# A nanobody against an archaeal Nitrosopumilus output domain

The target is a Nitrosopumilus output domain-containing protein from Thermococcus, or possibly one domain of it: MSSAEDIVVRAVTYAVEKANPTLKNLLEFHLKTTTGKGYELAYEDPKMFKEAVSKLFGEYSGRLLEMLIISYFKEKVGLKENIEDLEDLVEYVKKIYGE

The starting binder is a nanobody of 121 residues: EVQLLESGGGLVQPGGSLRLSCAASGFSLDFFTMSWVRQAPGKGPEWVSGIKPGDGSTYYADSVKGRFTISRDNSKNTLYLQMNSLRAEDTAVYYCARTIKRNNMYYIDYRGQGTLVTVSS

Folding the sequences together gives this model.
């Protein structure tokens, strides 16, 4: 796992655990059964990840989780720049930490 | 705001031991590969040891393998280097470094001011 992918996956899983720790396994199962991927989907295809999350939790809760992921990412890596959505987060991580 | 602060250096006799600490602030050290790098007087920097994010796999330069142990305490956001069986050639300023991986290459994006280890009789 690249550092970029690891950073994104860790930020996502941390946010899920902080929002509701009992849902981490449920979301992982949902991702695997509907897309064939686990949390790495957030890095590989953030739009598909967001779609899967919204199908499970609804669009409102999906957006709240997205905002939480961004907030925890910024805290964990020491970033002050604004990031508007998960796609932009992943592009930022690829630019600075990727490949 | 990102800061790394090394401590624990000092004067020690050959065969002795020291434990270095590196307090990280402004980021979580388990999100990065963290490294110890040393620089002996009049020499270039030498990579000593690293610990990966996640599972915490550890890596060592051949010159220190078996004598030094890198570890971390995520609850204290602190990196450690346990140095045993110290030798005169271990004399150096030891730096804690945050590294990133790009194009299968490791780069240092932050490091501390260092802590001096002197191994002498």
């Amino acid at each position: 796992m690249s550092s970029a992918e690891d950073i994104v996956v860790r930020a996502v899983t941390y946010a899920v655990e902080k929002a509701n720790p009992t849902l981490k396994n449920l979301l992982e199962f949902h991702l695997k059964t509907t897309t064939g991927k686990g949390y790495e989907l957030a890095y590989e295809d953030p739009k598909m990840f967001k779609e899967a999350v919204s199908k499970l939790f609804g669009e409102y809760s999906g957006r709240l989780l997205e905002m939480l992921i961004i907030s925890y990412f910024k805290e964990k890596v020491g970033l002050k720049e604004n990031i508007e959505d998960l796609e932009d987060l992943v592009e930022y991580v690829k630019k600075i930490y990727g490949e | 705001e990102v800061q790394l602060l090394e401590s624990g250096g000092g004067l020690v006799q050959p065969g002795g031991s020291l434990r270095l600490s590196c307090a990280a602030s402004g980021f979580s050290l388990d999100f990065f590969t963290m490294s110890w790098v040393r620089q002996a007087p009049g020499k270039g920097p030498e990579w000593v040891s690293g610990i990966k994010p996640g599972d915490g796999s550890t890596y060592y330069a051949d010159s220190v393998k078996g004598r030094f142990t890198i570890s971390r305490d995520n609850s204290k956001n602190t990196l450690y280097l346990q140095m045993n069986s110290l030798r005169a050639e271990d004399t150096a300023v030891y730096y804690c470094a945050r590294t990133i991986k790009r194009n299968n290459m490791y780069y240092i994006d932050y490091r501390g001011q260092g802590t001096l280890v002197t191994v002498s009789s």

Numbering runs sequentially along each chain and follows no antibody scheme. All structures and outcomes here are predictions from a structural model, plausible but never checked by experiment.

The site is mostly helical and brings together target segments around R10, K76–V77 and Y97. In the binder's CDR1 loop, F27 rests on V77, S28 hydrogen-bonds to K76, D30 pairs with R10, F31 lies against R10, A11 and K76, and F32 touches V77 and Y97. From CDR3, R98 hydrogen-bonds to the V77 backbone and I100 meets Y97. Each variant is made from, and compared with, the best design so far, called the template.

## The loops around target R10 and G98

Variant 1 combines D30→L, P53→L and G54→A. Binder D30 holds target R10 through a salt bridge and a backbone hydrogen bond, while P53 and G54 in CDR2 graze target D6 and R10, respectively. The calculation strongly disfavors the variant. No reliable binding pose emerges. Leucine cannot pair with arginine's charge, which is a plausible cause, although the CDR2 replacements may contribute.

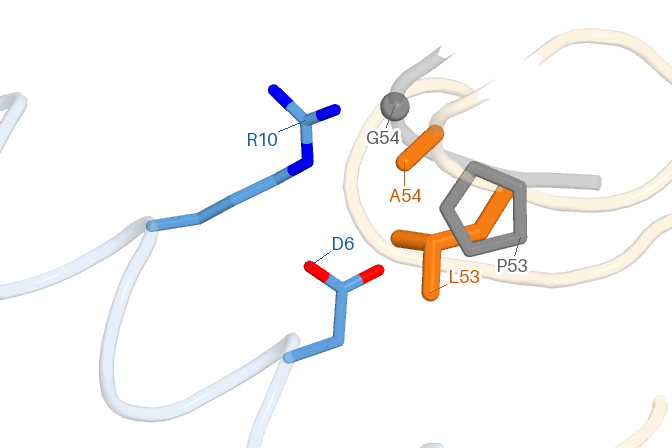
P53→L and G54→A near target D6 and R10, with old side chains in gray, new ones in orange and target residues in blue. The close-ups each come from a single predicted structure, whose polar contacts are dashed; some don't hold up in repeat predictions, and the text doesn't count them.

Variant 2 makes F31→W, where the old ring contacts target R10, A11 and K76, and G54→N, at the edge of R10. It performs about as well as the template in silico and is not kept. W31 retains the ring's partners and adds target Y14, while N54 lies against R10 and hydrogen-bonds to it. Extra contacts evidently need not make a better design.

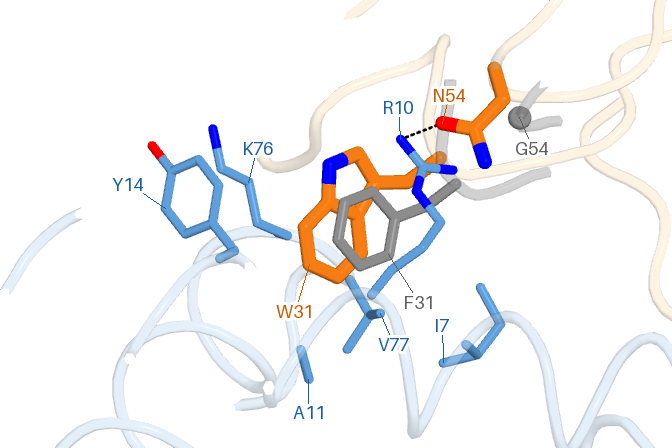
F31→W and G54→N with target I7, R10, A11, Y14, K76 and V77.

Variant 3 carries G26→E, R102→S and N103→D. All the old residues are peripheral: G26 brushes target E75, V77 and G78, R102 brushes G98, and N103 brushes G98 and E99. The variant underperforms in silico, and its placement is uncertain. Each replacement makes the binder more negative, so repulsion from target E75 and E99 is one possible reason.

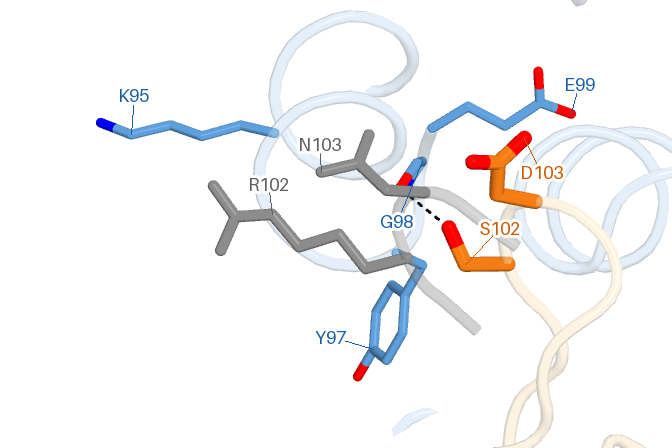
R102→S and N103→D beside target K95, Y97, G98 and E99.

## CDR1 and its neighbors, from target R10 to V77

Variant 4 alters CDR1 with F27→D, S28→Q and F31→M. F27 covers target V77, S28 lies against K76 and hydrogen-bonds to it, and F31 spans R10, A11 and K76. This combination underperforms by a wide margin in silico. The model cannot settle on a complex, perhaps because both aromatic rings are gone, but no replacement can be singled out.

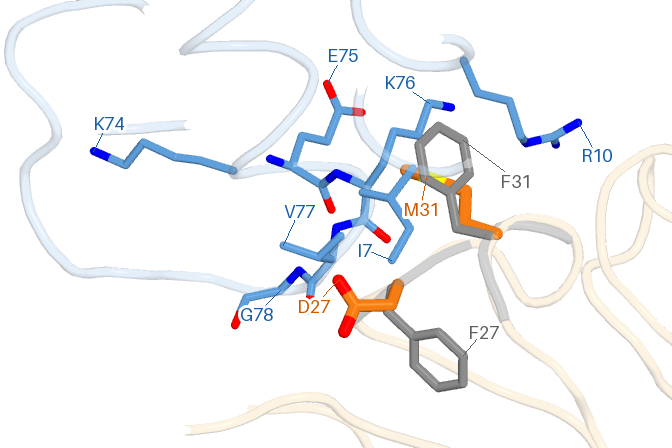
F31→M and F27→D overlaid on the template's pose, near target I7, R10 and K74–G78.

In variant 5 the replacements are F27→T, F31→Y, G54→A and R98→K. They affect the same rings, the glycine bordering target R10, and the arginine that hydrogen-bonds to the target V77 backbone. The set is heavily disfavored by the calculation and yields no dependable pose. Threonine probably covers V77 less well, and lysine may not reproduce arginine's hydrogen bond.

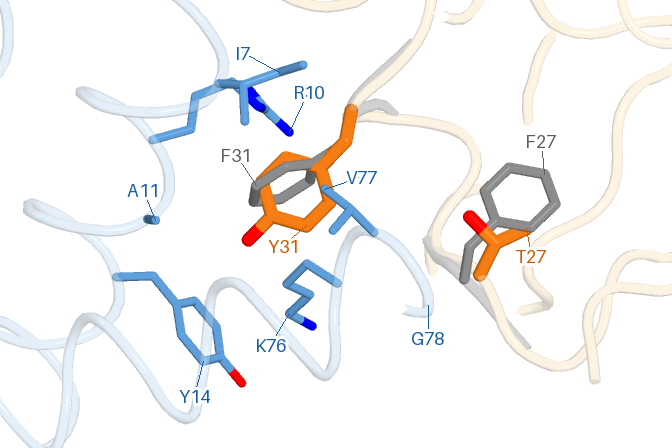
F31→Y and F27→T overlaid on the template's pose, with target residues including R10, A11, K76 and V77.

Variant 6 pairs G54→R with R102→S, at positions that only skim target R10 and G98, respectively. The calculation disfavors it, and the binding geometry is unresolved. An arginine beside R10 could be repelled. However, R102→S also appears in variant 3 and may carry its own cost.

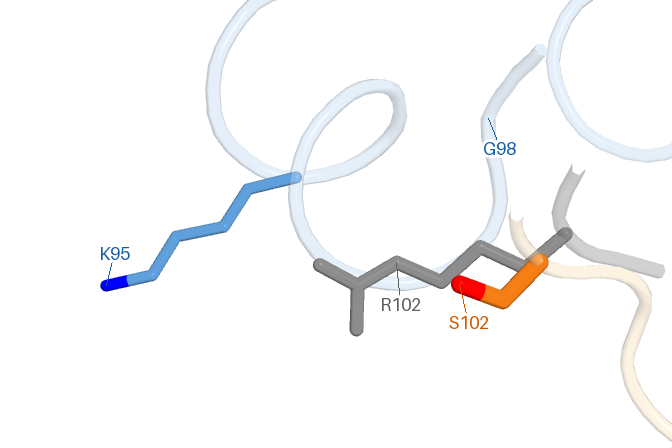
R102→S overlaid on the template's pose, near target K95 and G98.

Variant 7 has the single replacement F31→E, exchanging the ring that sits against target R10, A11 and K76 for a carboxylate. In silico it underperforms severely, with no trustworthy pose. Although R10 and K76 are positively charged, the spot between them seems to call for a ring, probably because their long aliphatic stems join A11 in forming a nonpolar surface.

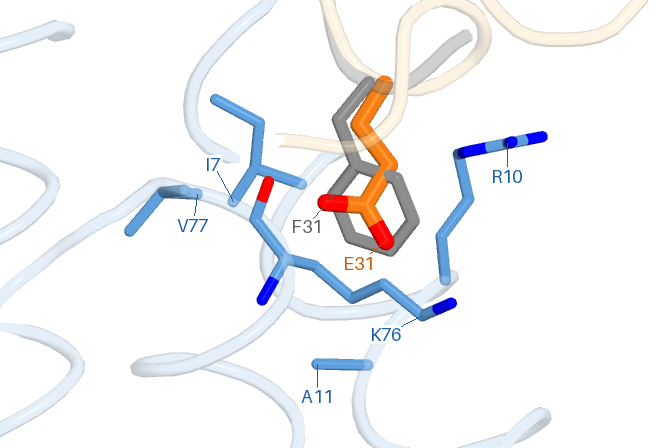
F31→E overlaid on the template's pose, among target I7, R10, A11, K76 and V77.

Variant 8 brings S28→Y, D30→Q, F31→Y and R98→V. In the template, S28 and R98 hydrogen-bond to target K76 and V77, D30 pairs with R10, and F31 lies between R10 and K76. The variant is strongly disfavored by the calculation. Its contacts cannot be read reliably, but glutamine lacks the charge for a salt bridge and valine's side chain cannot donate a hydrogen bond, so several losses may add up.

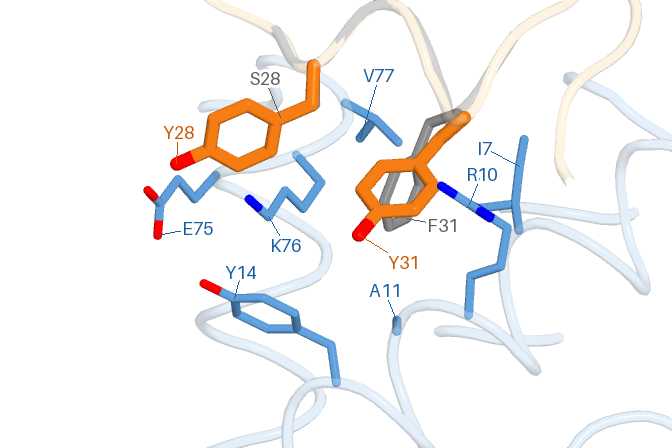
F31→Y and S28→Y overlaid on the template's pose, with target residues including R10, Y14, E75 and K76.

Variant 9 joins F27→Y, at the contact with target V77, to D30→K, at the salt bridge with target R10. It greatly underperforms in silico, and the model finds no convincing arrangement. Lysine facing arginine is a natural suspect, though the added hydroxyl at position 27 may also matter.

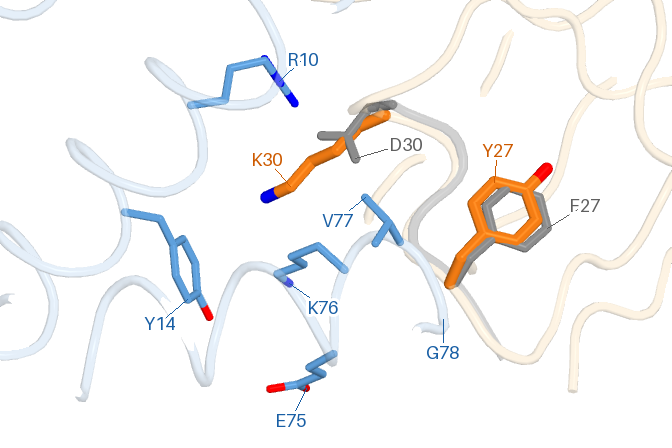
F27→Y and D30→K overlaid on the template's pose, near target R10, Y14 and E75–G78.

## The target's N-terminal helix and the interface rim

Variant 10, still built on the starting design, makes D30→E, F31→W and G54→L. D30 pairs with target R10, F31 contacts R10, A11 and K76, and G54 scarcely reaches R10. The variant outperforms the template in silico and takes its place.

E30 keeps the salt bridge but not the backbone hydrogen bond. W31 retains the ring's partners, adds target I7 and F73, and makes a backbone hydrogen bond with Y97. L54 lies along target D6, I7 and R10. In CDR3, I100 shifts from target Y97 to I96, and R102 contacts K95 and hydrogen-bonds to its backbone. Fuller nonpolar packing is a likely reason for the gain. Since F31→W brings no net benefit in variant 2, the credit belongs to the combination.

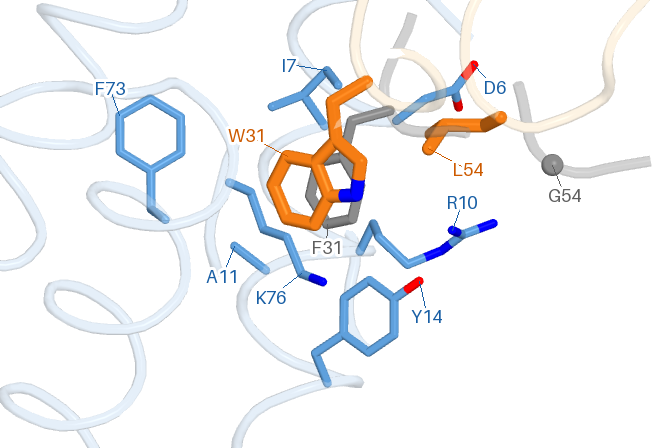
F31→W and G54→L with target D6, I7, R10, A11, Y14, F73 and K76.

Variant 11 introduces S57→A in CDR2 and M105→R in CDR3, where neither old residue consistently touches the target. The calculation favors it, and both replacements are carried forward. The new side chains also make no lasting contact, but binder K101 gains a backbone-to-backbone hydrogen bond with target G98. The effect may be indirect, through loop shape or charge.

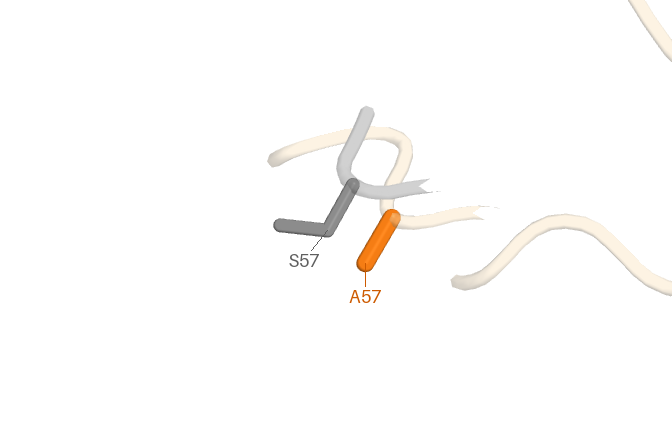
S57→A, with no target residue close enough to be drawn.

## Aromatic positions facing target V77, I96 and R10

Variant 12 contains F27→Y, I100→Y, R102→W and N104→L. F27, I100 and R102 rest on target V77, I96 and K95, respectively, while N104 has no regular partner. The variant underperforms sharply in silico. The new aromatics keep the same partners, binder F32 gains target I96, and W31 gains V77 but loses I7. The added bulk may nudge W31 out of position, though these modest shifts do not fully explain so large a drop.

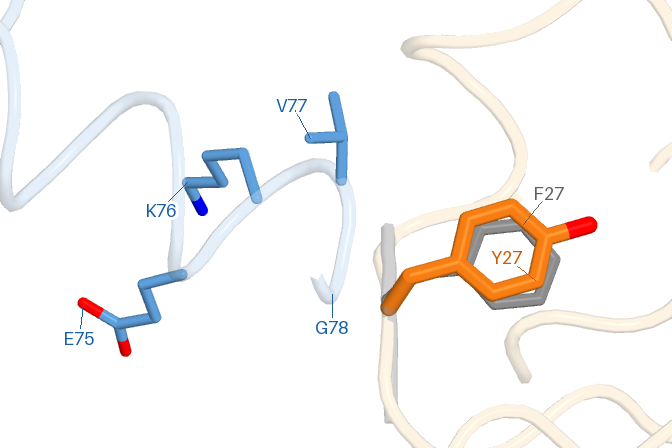
F27→Y beside target E75, K76, V77 and G78.

Variant 13 makes F27→R, S28→Q and P53→L. F27 sits on target V77, S28 contacts K76 and bonds to it backbone to backbone, and P53 now has no persistent contact. The calculation strongly disfavors this set and gives no credible pose. A charged side chain is probably a poor match for V77, although the other replacements are not tested alone.

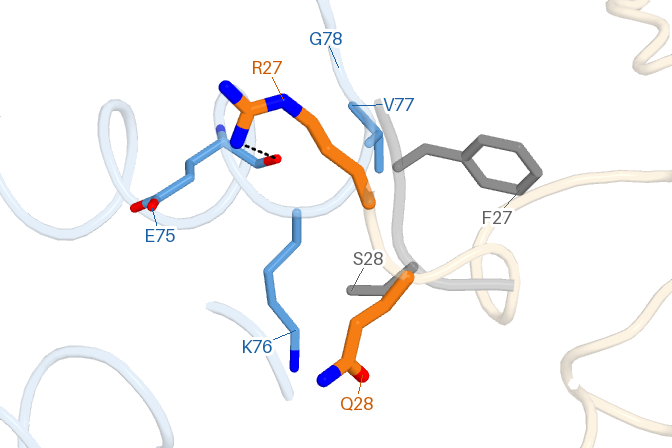
F27→R and S28→Q near target E75, K76, V77 and G78.

Variant 14 isolates F27→T, putting a small polar side chain in place of the ring on target V77. It underperforms by a large margin in silico, and the binder can no longer be placed with confidence. Threonine presumably cannot cover V77, or support CDR1, as the ring does. This replacement could be enough to account for variant 5.

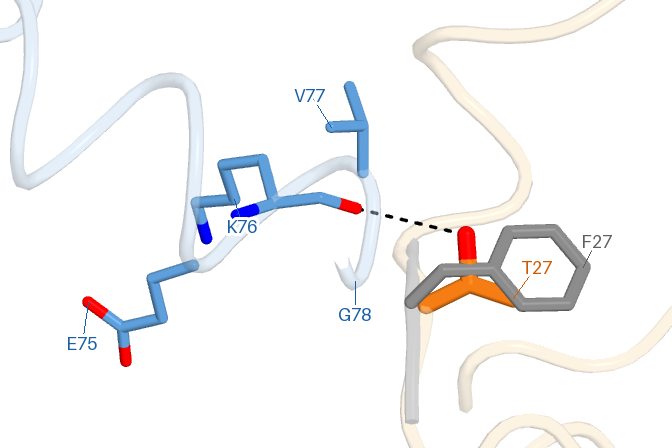
F27→T beside target E75, K76, V77 and G78.

Variant 15 restores starting residues with E30→D and W31→F, and adds N103→D. E30 pairs with target R10, W31 contacts I7, R10, A11, F73, K76 and Y97, and N103 has no stable partner. The result is heavily disfavored by the calculation. D30 keeps the salt bridge, while F31 touches target I7, R10, Y72 and K76 but loses A11, F73 and the hydrogen bond with Y97. This suggests that tryptophan fits better in this template, though either aspartate may share the blame.

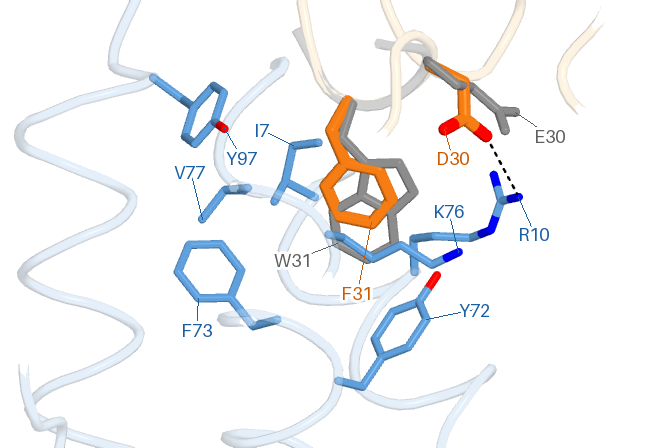
W31→F and E30→D with target I7, R10, Y72, F73, K76, V77 and Y97.

## CDR3 and the target's C-terminal end

Variant 16 makes only Y106→D, at a position with no sustained target contact. It outperforms the template in silico and becomes the new one. D106 has no steady partner either, while binder K101 gains contact with target Y97 and loses its backbone hydrogen bond with G98. CDR3 may settle differently, but the contacts offer no clear explanation.

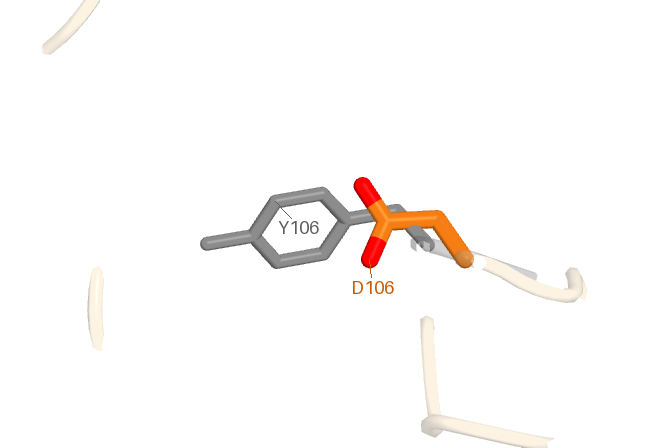
Y106→D, with no target residue near enough to be drawn.

Variant 17 combines L29→V, T99→L, K101→L and Y107→V. Of the old residues, only K101 steadily engages the target, lying against I96, Y97 and G98 with a backbone-to-backbone hydrogen bond to I96. The variant is favored by the calculation, and all four replacements are kept. L101 preserves that bond and the Y97 contact, and the others remain without regular partners. Leucine may suit the Y97 ring, or the set may stabilize the loops; the effects cannot be separated.

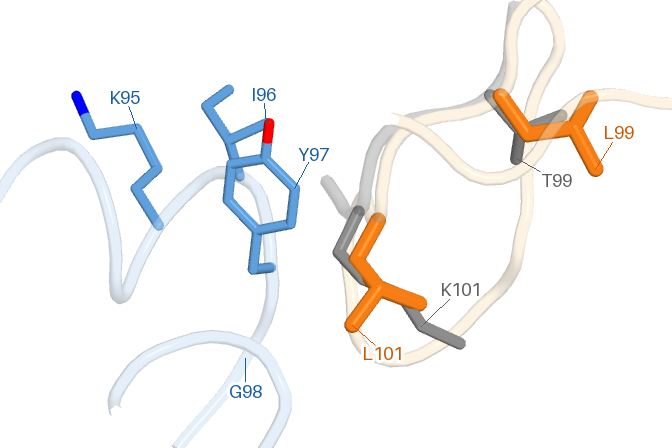
K101→L and T99→L near target K95, I96, Y97 and G98.

## The whole interface

Variant 17 is the best design overall and far outperforms the start in silico. It carries L29→V, D30→E, F31→W, G54→L, S57→A, T99→L, K101→L, M105→R, Y106→D and Y107→V.

Its sequence is: EVQLLESGGGLVQPGGSLRLSCAASGFSVEWFTMSWVRQAPGKGPEWVSGIKPLDGATYYADSVKGRFTISRDNSKNTLYLQMNSLRAEDTAVYYCARLILRNNRDVIDYRGQGTLVTVSS

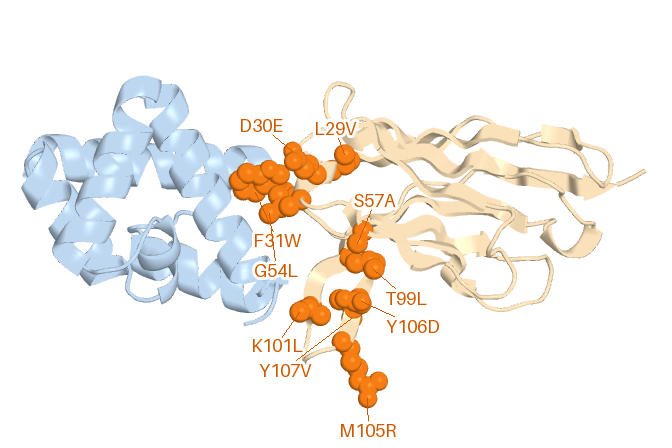
The final complex, with the target in pale blue, the binder in pale orange and side chains that differ from the start as orange spheres.

This interface is modelled with confidence, and the predictions favor a binder anchored by CDR1 aromatics. The clearest evidence is for phenylalanine at 27, on target V77, and a ring at 31, between target R10 and K76. The preferred combination places tryptophan at 31, where it also reaches I7, A11 and F73, together with glutamate at 30 to pair with R10 and leucine at 54 along the same helix.

Around this core, the favored designs keep binder S28 and R98 hydrogen-bonded to the backbone of target K76 and V77. In the final design, binder F32, I100 and L101 add nonpolar contact with target V77, I96 and Y97. None of these supporting positions is tested alone. Positions without steady target contact also deserve attention, as Y106→D shows.

The predictions disfavor threonine at 27 and glutamate at 31, each by itself. With less certainty, because the replacements come in groups, they also argue against losing the acid at 30, replacing S28 or R98, placing a positive charge beside target R10, and crowding positions 100 and 102 with large aromatics.